Interviewer: Our target is an NYN domain-containing protein from Alteromonadaceae, possibly just one domain of it: MVSRLIKRFFQKFRPASANVIVVGTDYPSYQLGSRIQAESSLHLSFFMNEEPWHHRTFILETELRYSSELLSLVEKHQVKAVICASGADFDIYQQRFAESLTQRHCQLILCENNRLPALS

The starting binder is an antibody Fv: VH: EVQLVESGGDLVKPGGSLKLSCAASGFILKYAAMSWVRQTPDKRLEWVATIISRGGKTYYPDTVKGRFTISRDNAKNTLYLQMSSLKSEDTAMYYCTRDFYLVGGSYHFIDYWGQGTSVTVSS VL: NIMMTQSPSSLAVSAGEKVTMNCKSSQSLFKSKNQKNYLAWYQQKPGQSPKLLIYWASNRASGVPDRFTGSGSGTDFTLTISSVQTEDLAVYYCHQSLDSTSRTFGGGTKLEIK

Modelled complex:
């Protein structure tokens, strides 16, 4: 068994996982989210979603939220990275959020082909 | 990488029981929807069971309903198929699958298949 | 229950040729709410388990060569291989997942390379 549980409360001497958000609800975003969940150094906090019928629903037990909430979620949950599985999503989020994410010490990262993000 | 490894396939007599296992790695099983799909000797594919992540709700086609039970052990990252009242038409290669599933939507497709475990039901 | 019919049941072609195979459903697989056709294609090479090839009728899964094209909508769907390679020898299955209580596969199309 290779699956890991991410433990965070009462475990102050364990390495802290980094909170991340994945953009999109299509299959590449699902694959990436699933791979992130298996990494003990990362914690998938939310998916970003623009479709009203998907708002506050779940993929991989992870809640879907509107991009209009992104900056408040990043602040509230101390999110270290916002991750796009496609160049199209990355271009949109770079245009809309790059400066604001930088001000909040949060990276915007493109991870194509189901590659894990490299956080700095 | 995602891997699904089935085991527990065997030769059994009609009316017998068998429990299949599927060890999952590369993802956390409890967060995913999981299924069993079988391939009969004539190479036809038939869905036989699904368990969804939230609430553990299960679904079965009429052909196996009441005879087969899908379950999971999240601590072991393992999926099971308990089969009872086995019939010769249950002879097949049994695949464990992970499904792309959106809660509030519907099943979309199977994204990973295991290697299969062979079940033969004969006298 | 939604019936899935594939044609032809088998075909043989030379490497480099274009191949087209069909999948028909007894009911529309299109959901207007999200604008998706709930149809997928799977490739099963000899001695292997099936592998996802195309999802939502026309989207290639990661790592699938661009010679594979899925098309169609509603009840009529097509898988096209623009220039067949020897490694494409397989049985191809379509699969509908419109209803969470009923999931059905086509009977398959066996592709052989001369």
């Amino acid at each position: 068994m290779v699956s890991r549980l991410i433990k965070r409360f009462f475990q102050k001497f364990r390495p802290a996982s980094a909170n991340v958000i994945v953009v999109g609800t299509d299959y590449p975003s699902y694959q990436l989210g699933s791979r992130i969940q298996a990494e003990s150094s990362l914690h998938l906090s939310f998916f970003m979603n623009e479709e009203p019928w998907h708002h506050r629903t779940f993929i991989l037990e992870t809640e879907l939220r509107y991009s209009s909430e992104l900056l408040s979620l990043v602040e509230k949950h101390q999110v270290k990275a916002v991750i796009c599985a496609s160049g199209a999503d990355f271009d949109i989020y770079q245009q809309r959020f790059a400066e604001s994410l930088t001000q909040r010490h949060c990276q915007l990262i493109l991870c194509e082909n189901n590659r894990l993000p490299a956080l700095s | 990488e995602v891997q699904l490894v089935e085991s527990g396939g065997d030769l059994v007599k009609p009316g017998g029981s068998l429990k299949l296992s599927c060890a999952a790695s590369g993802f956390i099983l409890k967060y995913a929807a999981m299924s069993w799909v079988r391939q009969t000797p004539d190479k036809r594919l038939e869905w036989v069971a699904t368990i969804i992540s939230r609430g553990g709700k299960t679904y079965y086609p009429d052909t196996v309903k009441g005879r087969f039970t899908i379950s999971r052990d999240n601590a072991k990252n393992t999926l099971y198929l308990q089969m009872s009242s086995l019939k010769s038409e249950d002879t097949a290669m049994y695949y464990c699958t992970r499904d792309f599933y959106l809660v509030g939507g519907s099943y979309h497709f199977i994204d990973y298949w295991g290697q299969g475990t062979s079940v033969t039901v004969s006298s | 229950n939604i019936m899935m019919t594939q044609s032809p049941s088998s075909l043989a072609v030379s490497a480099g040729e274009k191949v087209t195979m069909n999948c028909k459903s007894s009911q529309s697989l299109f959901k207007s709410k999200n604008q998706k056709n709930y149809l997928a294609w799977y490739q099963q090479k000899p001695g292997q388990s099936p592998k996802l090839l195309i999802y939502w009728a026309s989207n290639r899964a990661s790592g699938v060569p661009d010679r594979f094209t899925g098309s169609g909508s509603g009840t009529d769907f097509t898988l096209t291989i623009s220039s067949v390679q020897t490694e494409d020898l397989a049985v191809y299955y379509c699969h509908q997942s419109l209803d969470s209580t009923s999931r059905t596969f086509g009977g398959g199309t066996k592709l052989e390379i001369k």

Where do they meet?

Designer: Along target helices bearing Y27, Y30, S34, Q37 and W53, a strand with F58 and I59, and a loop with L60 and E61. Binder residues are marked HC or LC, for heavy or light chain, and numbered sequentially; unmarked residues are the target's. All structures and binding effects here are computed, and only experiments could confirm them.

Interviewer: The starting design is our template. HC Y31 rests against Q37, L60 and E61, HC V103 makes a backbone hydrogen bond with F58, and LC Y55 meets Y27. Do HC Y31I, HC V103Y and LC Y55I push affinity up or down?

Designer: Sharply down, in the prediction. No reliable pose emerges, so no single swap can be blamed.

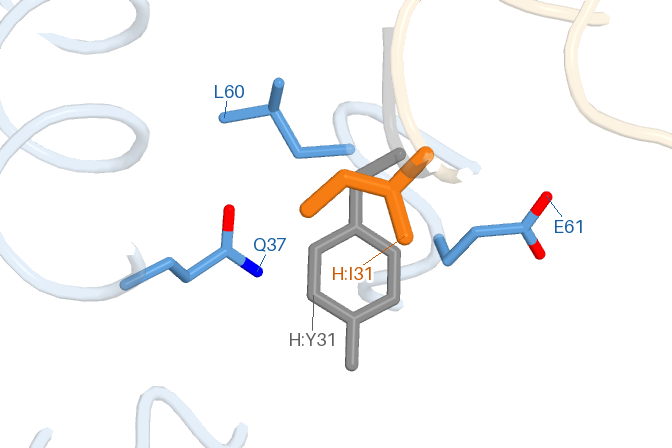
HC Y31I near Q37, L60 and E61, with the old side chain gray, the new one orange and target residues blue. In every panel, a dashed line is a polar contact in that particular model; only those that persist from model to model count as bonds in the text.

Interviewer: HC I28 lies against Q37, and HC F109 against Y27. Your verdict on HC I28E with HC F109L: help, hindrance or neither?

Designer: A large predicted hindrance. The glutamate only grazes Q37, while the leucine still meets Y27. Losing nonpolar contact at one spot and ring stacking at the other may both cost something.

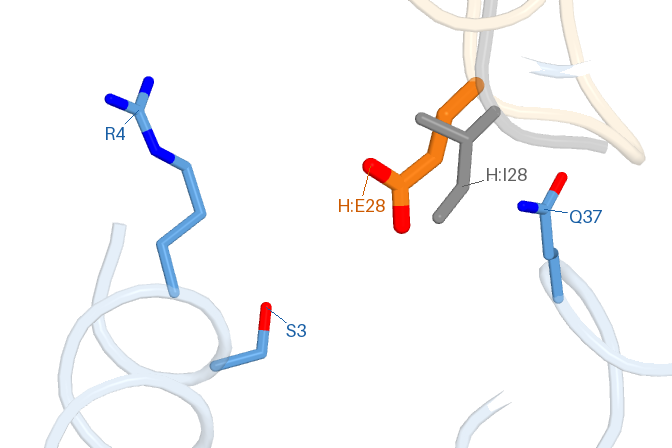
HC I28E with S3, R4 and Q37.

Interviewer: HC L102 touches I59, while HC F109 and HC D111 flank Y27, the aspartate hydrogen-bonding to it. Does combining HC L102V, HC F109Y and HC D111H enhance binding?

Designer: No, predicted binding falls steeply. The placement is too uncertain for contacts to explain why.

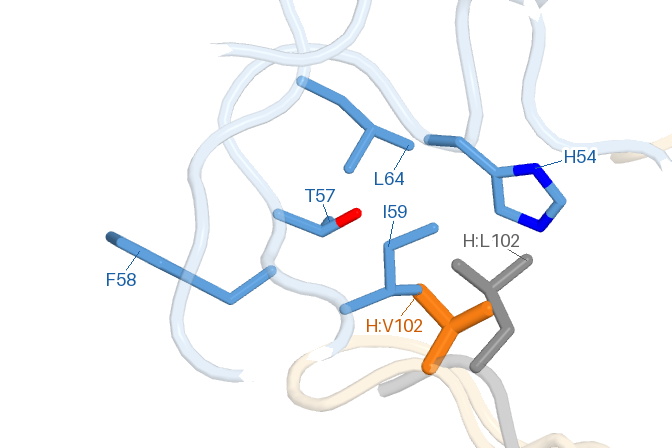
HC L102V with H54, T57, F58, I59 and L64.

Interviewer: HC F100 sits against D26, Y27 and Y30, and LC Y55 against Y27. Would HC F100I with LC Y55R make the binder better?

Designer: Probably not; it looks far worse, with no dependable pose. Removing two rings around Y27 may strip away its aromatic surroundings.

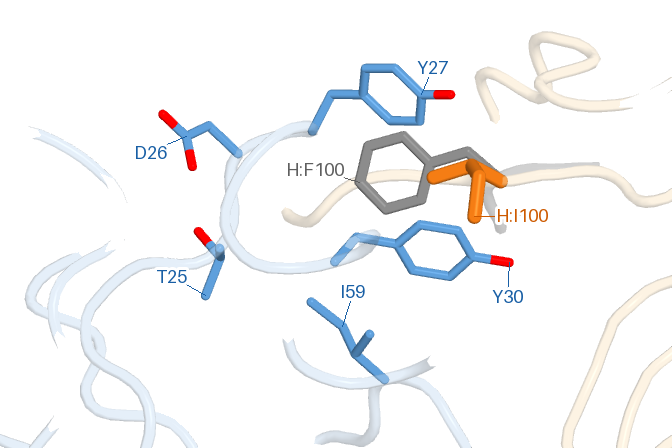
HC F100I, laid onto the template's pose, with T25, D26, Y27, Y30 and I59.

Interviewer: HC Y31 covers Q37, L60 and E61, and HC F109 adjoins Y27. Which way do HC Y31N and HC F109W move affinity?

Designer: Down, by the prediction. The asparagine hydrogen-bonds to Q37 and keeps L60 and E61, and the tryptophan keeps Y27, so the contacts don't explain the loss.

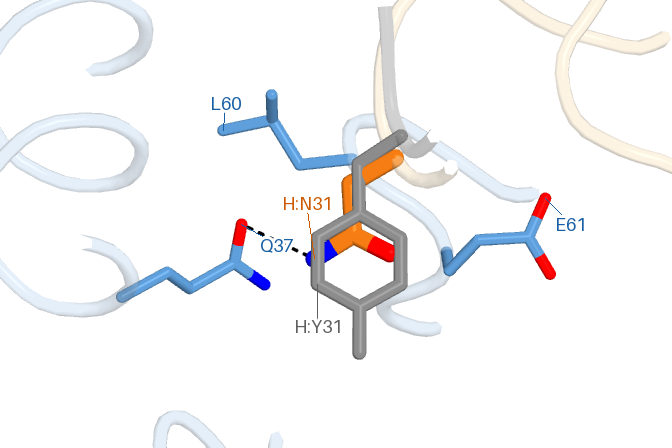
HC Y31N with Q37, L60 and E61.

Interviewer: HC V103 bonds to the F58 backbone, HC D111 bonds to Y27, and LC N34 brushes W53. How do you judge HC V103Y, HC D111L and LC N34F?

Designer: A major hindrance, as modelled, and the binder finds no settled position. Leucine cannot make the aspartate's hydrogen bond, which may contribute.

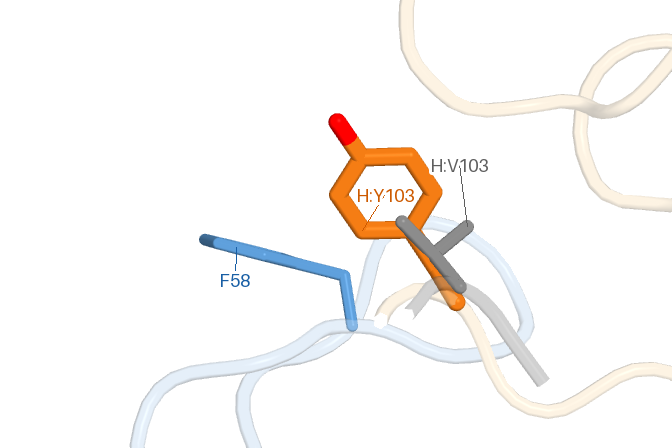
HC V103Y with F58.

Interviewer: HC D99 has a backbone hydrogen bond to Y30, HC F100 contacts D26, Y27 and Y30, and HC F109 contacts Y27. Do HC D99T, HC F100H and HC F109M strengthen binding?

Designer: No, expected binding is much weaker, without a trustworthy pose. Both phenylalanines beside Y27 go at once, a plausible cause.

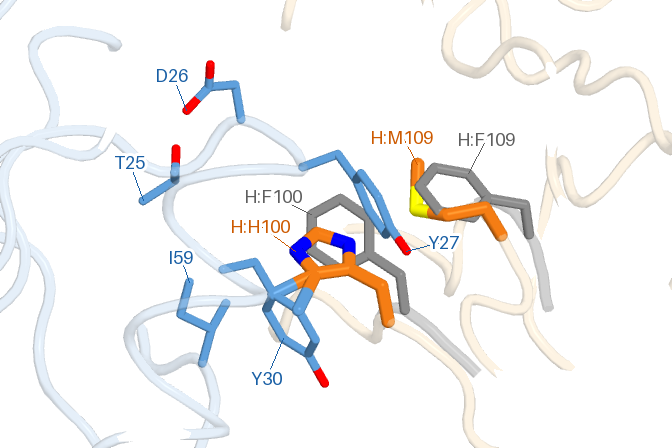
HC F100H and HC F109M with T25, D26, Y27, Y30 and I59.

Interviewer: HC L102 leans on I59, and HC V103 pairs with the F58 backbone. Would HC L102F with HC V103G be an improvement?

Designer: Probably, yes, and this becomes the template. The phenylalanine reaches T25, H54, I59 and L64, while the glycine gives up the backbone bond and skims H54, T57 and F58. The ring seems to fill a largely nonpolar patch, perhaps helped by glycine's flexibility, though their effects can't be separated.

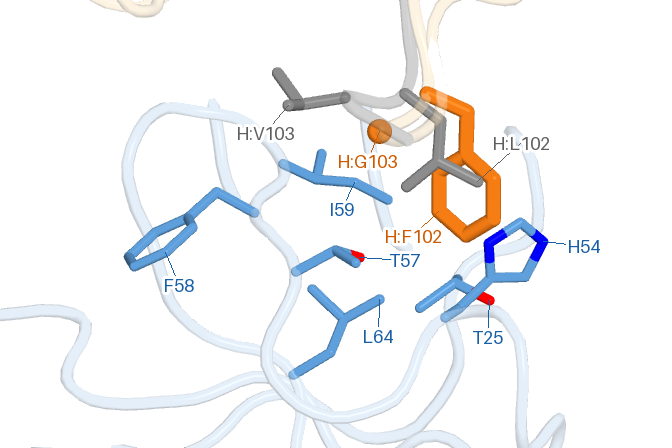
HC L102F and HC V103G with T25, H54, T57, F58, I59 and L64.

Interviewer: HC G26 grazes A38 and E39, HC D111 bonds to Y27, and LC Y55 lies against that same tyrosine. Up or down for HC G26H, HC D111L and LC Y55E?

Designer: Far down, computationally, with no clear docking. Again two partners of Y27 change together, which may be responsible.

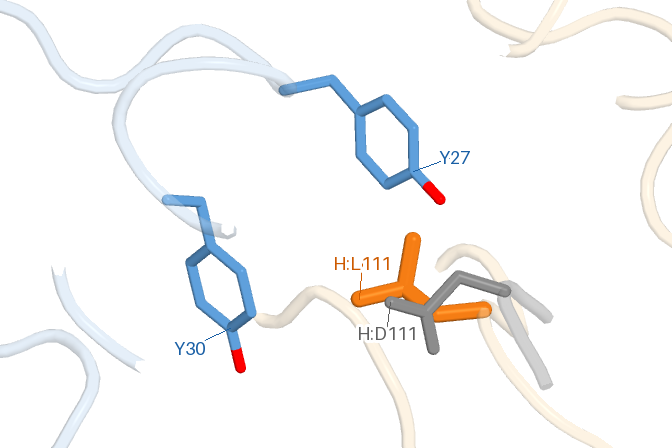
HC D111L with Y27 and Y30.

Interviewer: HC R54 touches F58 and holds E61 by a salt bridge and a backbone hydrogen bond. LC N34 now sits against W53. Are HC R54K and LC N34L a help or a hindrance?

Designer: Neither, really, in the prediction, so the template stays. The lysine keeps the backbone bond and contact with E61 but loses the salt bridge and F58. The leucine meets both W53 and H54. The changes may cancel, or both may matter little.

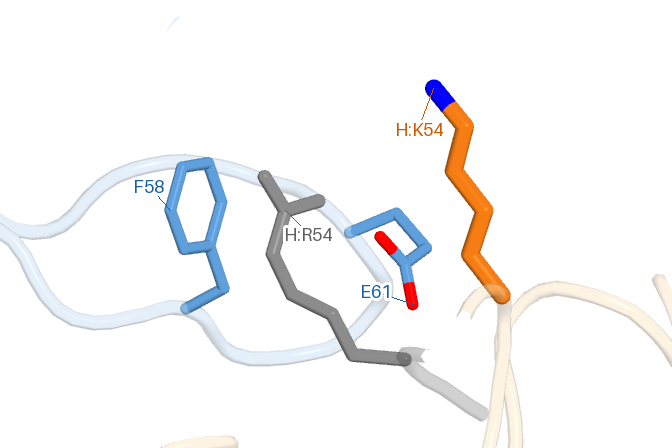
HC R54K with F58 and E61.

Interviewer: HC Y31 contacts Q37, L60 and E61, HC F100 contacts Y27 and Y30, and HC D111 bonds to Y27. Does the variant with HC Y31R, HC F100M and HC D111G bind more tightly?

Designer: No, modelled binding drops greatly. The binder shifts, and none of the new residues holds a steady contact. HC S53 and HC R54 also lose hydrogen bonds to E61, and HC R54 leaves F58. Too many anchors apparently go together.

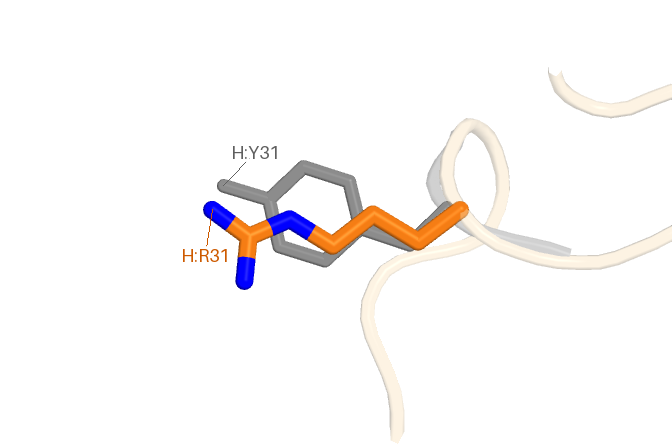
HC Y31R, with the template laid onto the variant's pose and no target residues drawn.

Interviewer: HC F27 lightly touches S34 and A38, as HC G103 does H54, T57 and F58. Would HC F27V with HC G103V improve things?

Designer: Probably not; it looks worse. HC V103 settles against F58, HC V27 stays marginal, and HC D99 regains its backbone bond to Y30. Those contacts don't explain the decline; the valines might alter the loops' shapes.

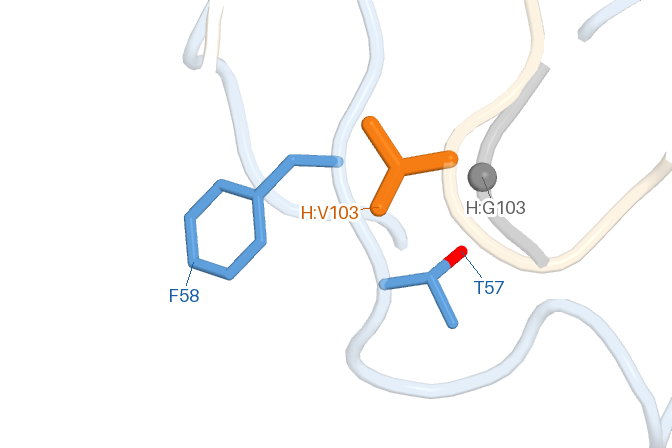
HC G103V with T57 and F58.

Interviewer: HC S53 hydrogen-bonds to E61, HC D99 only brushes Y30 in the template, and LC K33 rests on W53. Where do HC S53G, HC D99I and LC K33R take affinity?

Designer: Up, by the prediction, giving a new template. HC I99 makes a backbone bond to Y30, HC R98 gains a hydrogen bond there, and HC F100 reaches D26. LC R33 stays on W53, where its flat, charged group could suit the ring. Meanwhile HC G53 hardly meets E61, HC R54 loses its salt bridge and F58, and HC E1 loses a backbone bond to E39. A firmer hold around Y30 may outweigh those losses, but no swap earns sole credit.

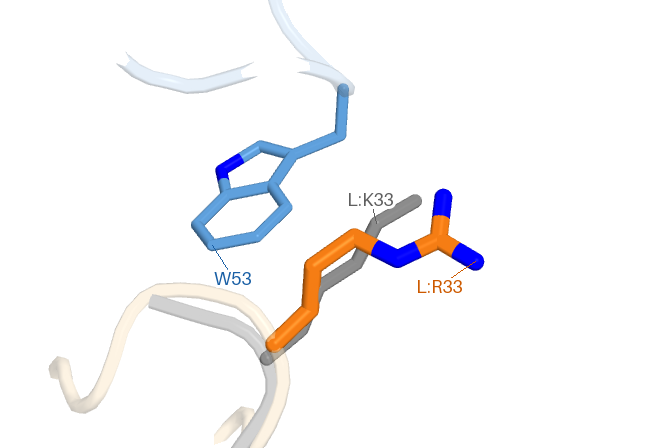
LC K33R with W53.

Interviewer: HC I28 lies against Q37 and A38, and HC Y101 skims F58 and I59. What's your verdict on HC I28A with HC Y101L?

Designer: A predicted hindrance. The alanine scarcely reaches Q37 and A38, and the leucine only grazes I59. Smaller side chains probably leave the fit looser.

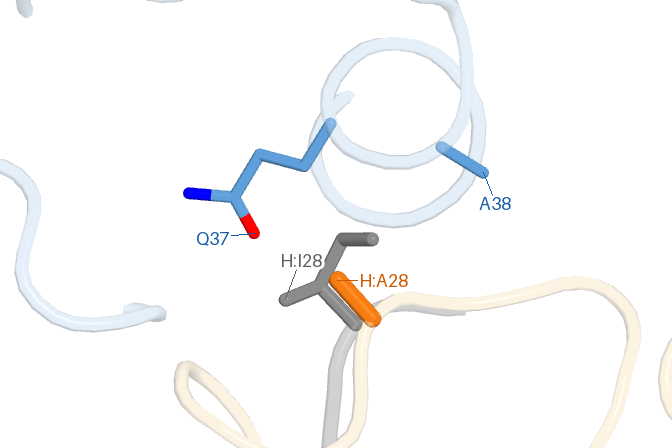
HC I28A with Q37 and A38.

Interviewer: From the same template and contacts, take HC I28A and HC Y101L again, plus LC K31Y, where the lysine has no steady target partner. Is binding enhanced?

Designer: No, predicted binding falls a long way, and the pose becomes unreliable. Comparison with the previous round suggests LC K31Y adds harm in this combination, though contacts can't say why.

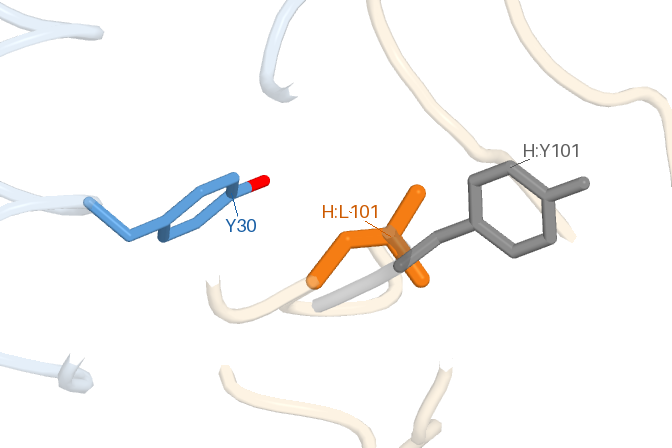
HC Y101L, laid onto the template's pose, with Y30.

Interviewer: HC I99 bonds through its backbone to Y30, HC G103 brushes H54, T57 and F58, and LC Y55 meets Y27. Would HC I99V, HC G103H and LC Y55K make a better binder?

Designer: Probably not; it looks much worse, with no convincing placement. Histidine might crowd the strand, or Y27 might miss its neighboring ring.

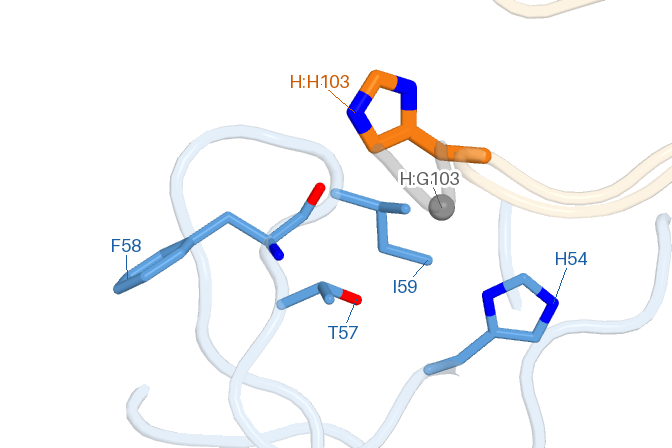
HC G103H with H54, T57, F58 and I59.

Interviewer: Which design comes out best overall?

Designer: The one carrying HC S53G, HC D99I, HC L102F, HC V103G and LC K33R. It is predicted to improve on the start, with moderate confidence in its interface: VH: EVQLVESGGDLVKPGGSLKLSCAASGFILKYAAMSWVRQTPDKRLEWVATIIGRGGKTYYPDTVKGRFTISRDNAKNTLYLQMSSLKSEDTAMYYCTRIFYFGGGSYHFIDYWGQGTSVTVSS VL: NIMMTQSPSSLAVSAGEKVTMNCKSSQSLFKSRNQKNYLAWYQQKPGQSPKLLIYWASNRASGVPDRFTGSGSGTDFTLTISSVQTEDLAVYYCHQSLDSTSRTFGGGTKLEIK

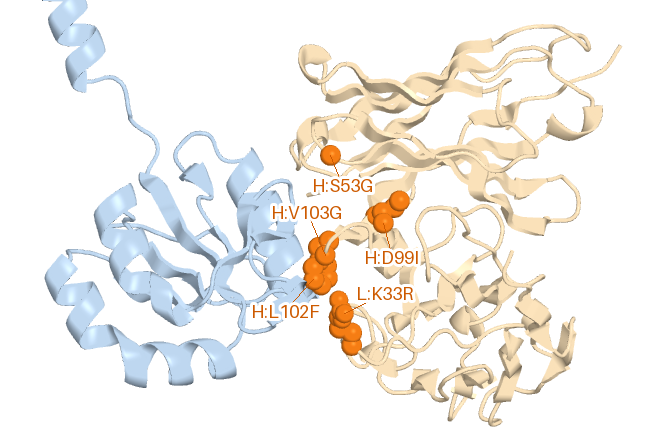
The final complex, target pale blue and binder pale orange, with side chains that differ from the start as orange spheres.

Interviewer: So what does this target want from a binder?

Designer: The predictions favor surrounding Y27 with aromatic rings at HC F100, HC F109 and LC Y55, plus a hydrogen bond from HC D111. They favor HC R98 bonding to Y30 and S34, with the HC I99 backbone also holding Y30. HC F102, beside a small HC G103, suits the patch around T25, H54 and I59. At the edges, they favor nonpolar bulk at HC I28 against Q37 and A38, the HC Y31 ring across Q37, L60 and E61, and a long, positive LC R33 on W53. The salt bridge to E61 appears dispensable.

They argue against shrinking or charging HC I28, replacing HC Y31 and, above all, disturbing the partners of Y27. Every round that altered one of those partners fares worse in prediction, although each involves several swaps.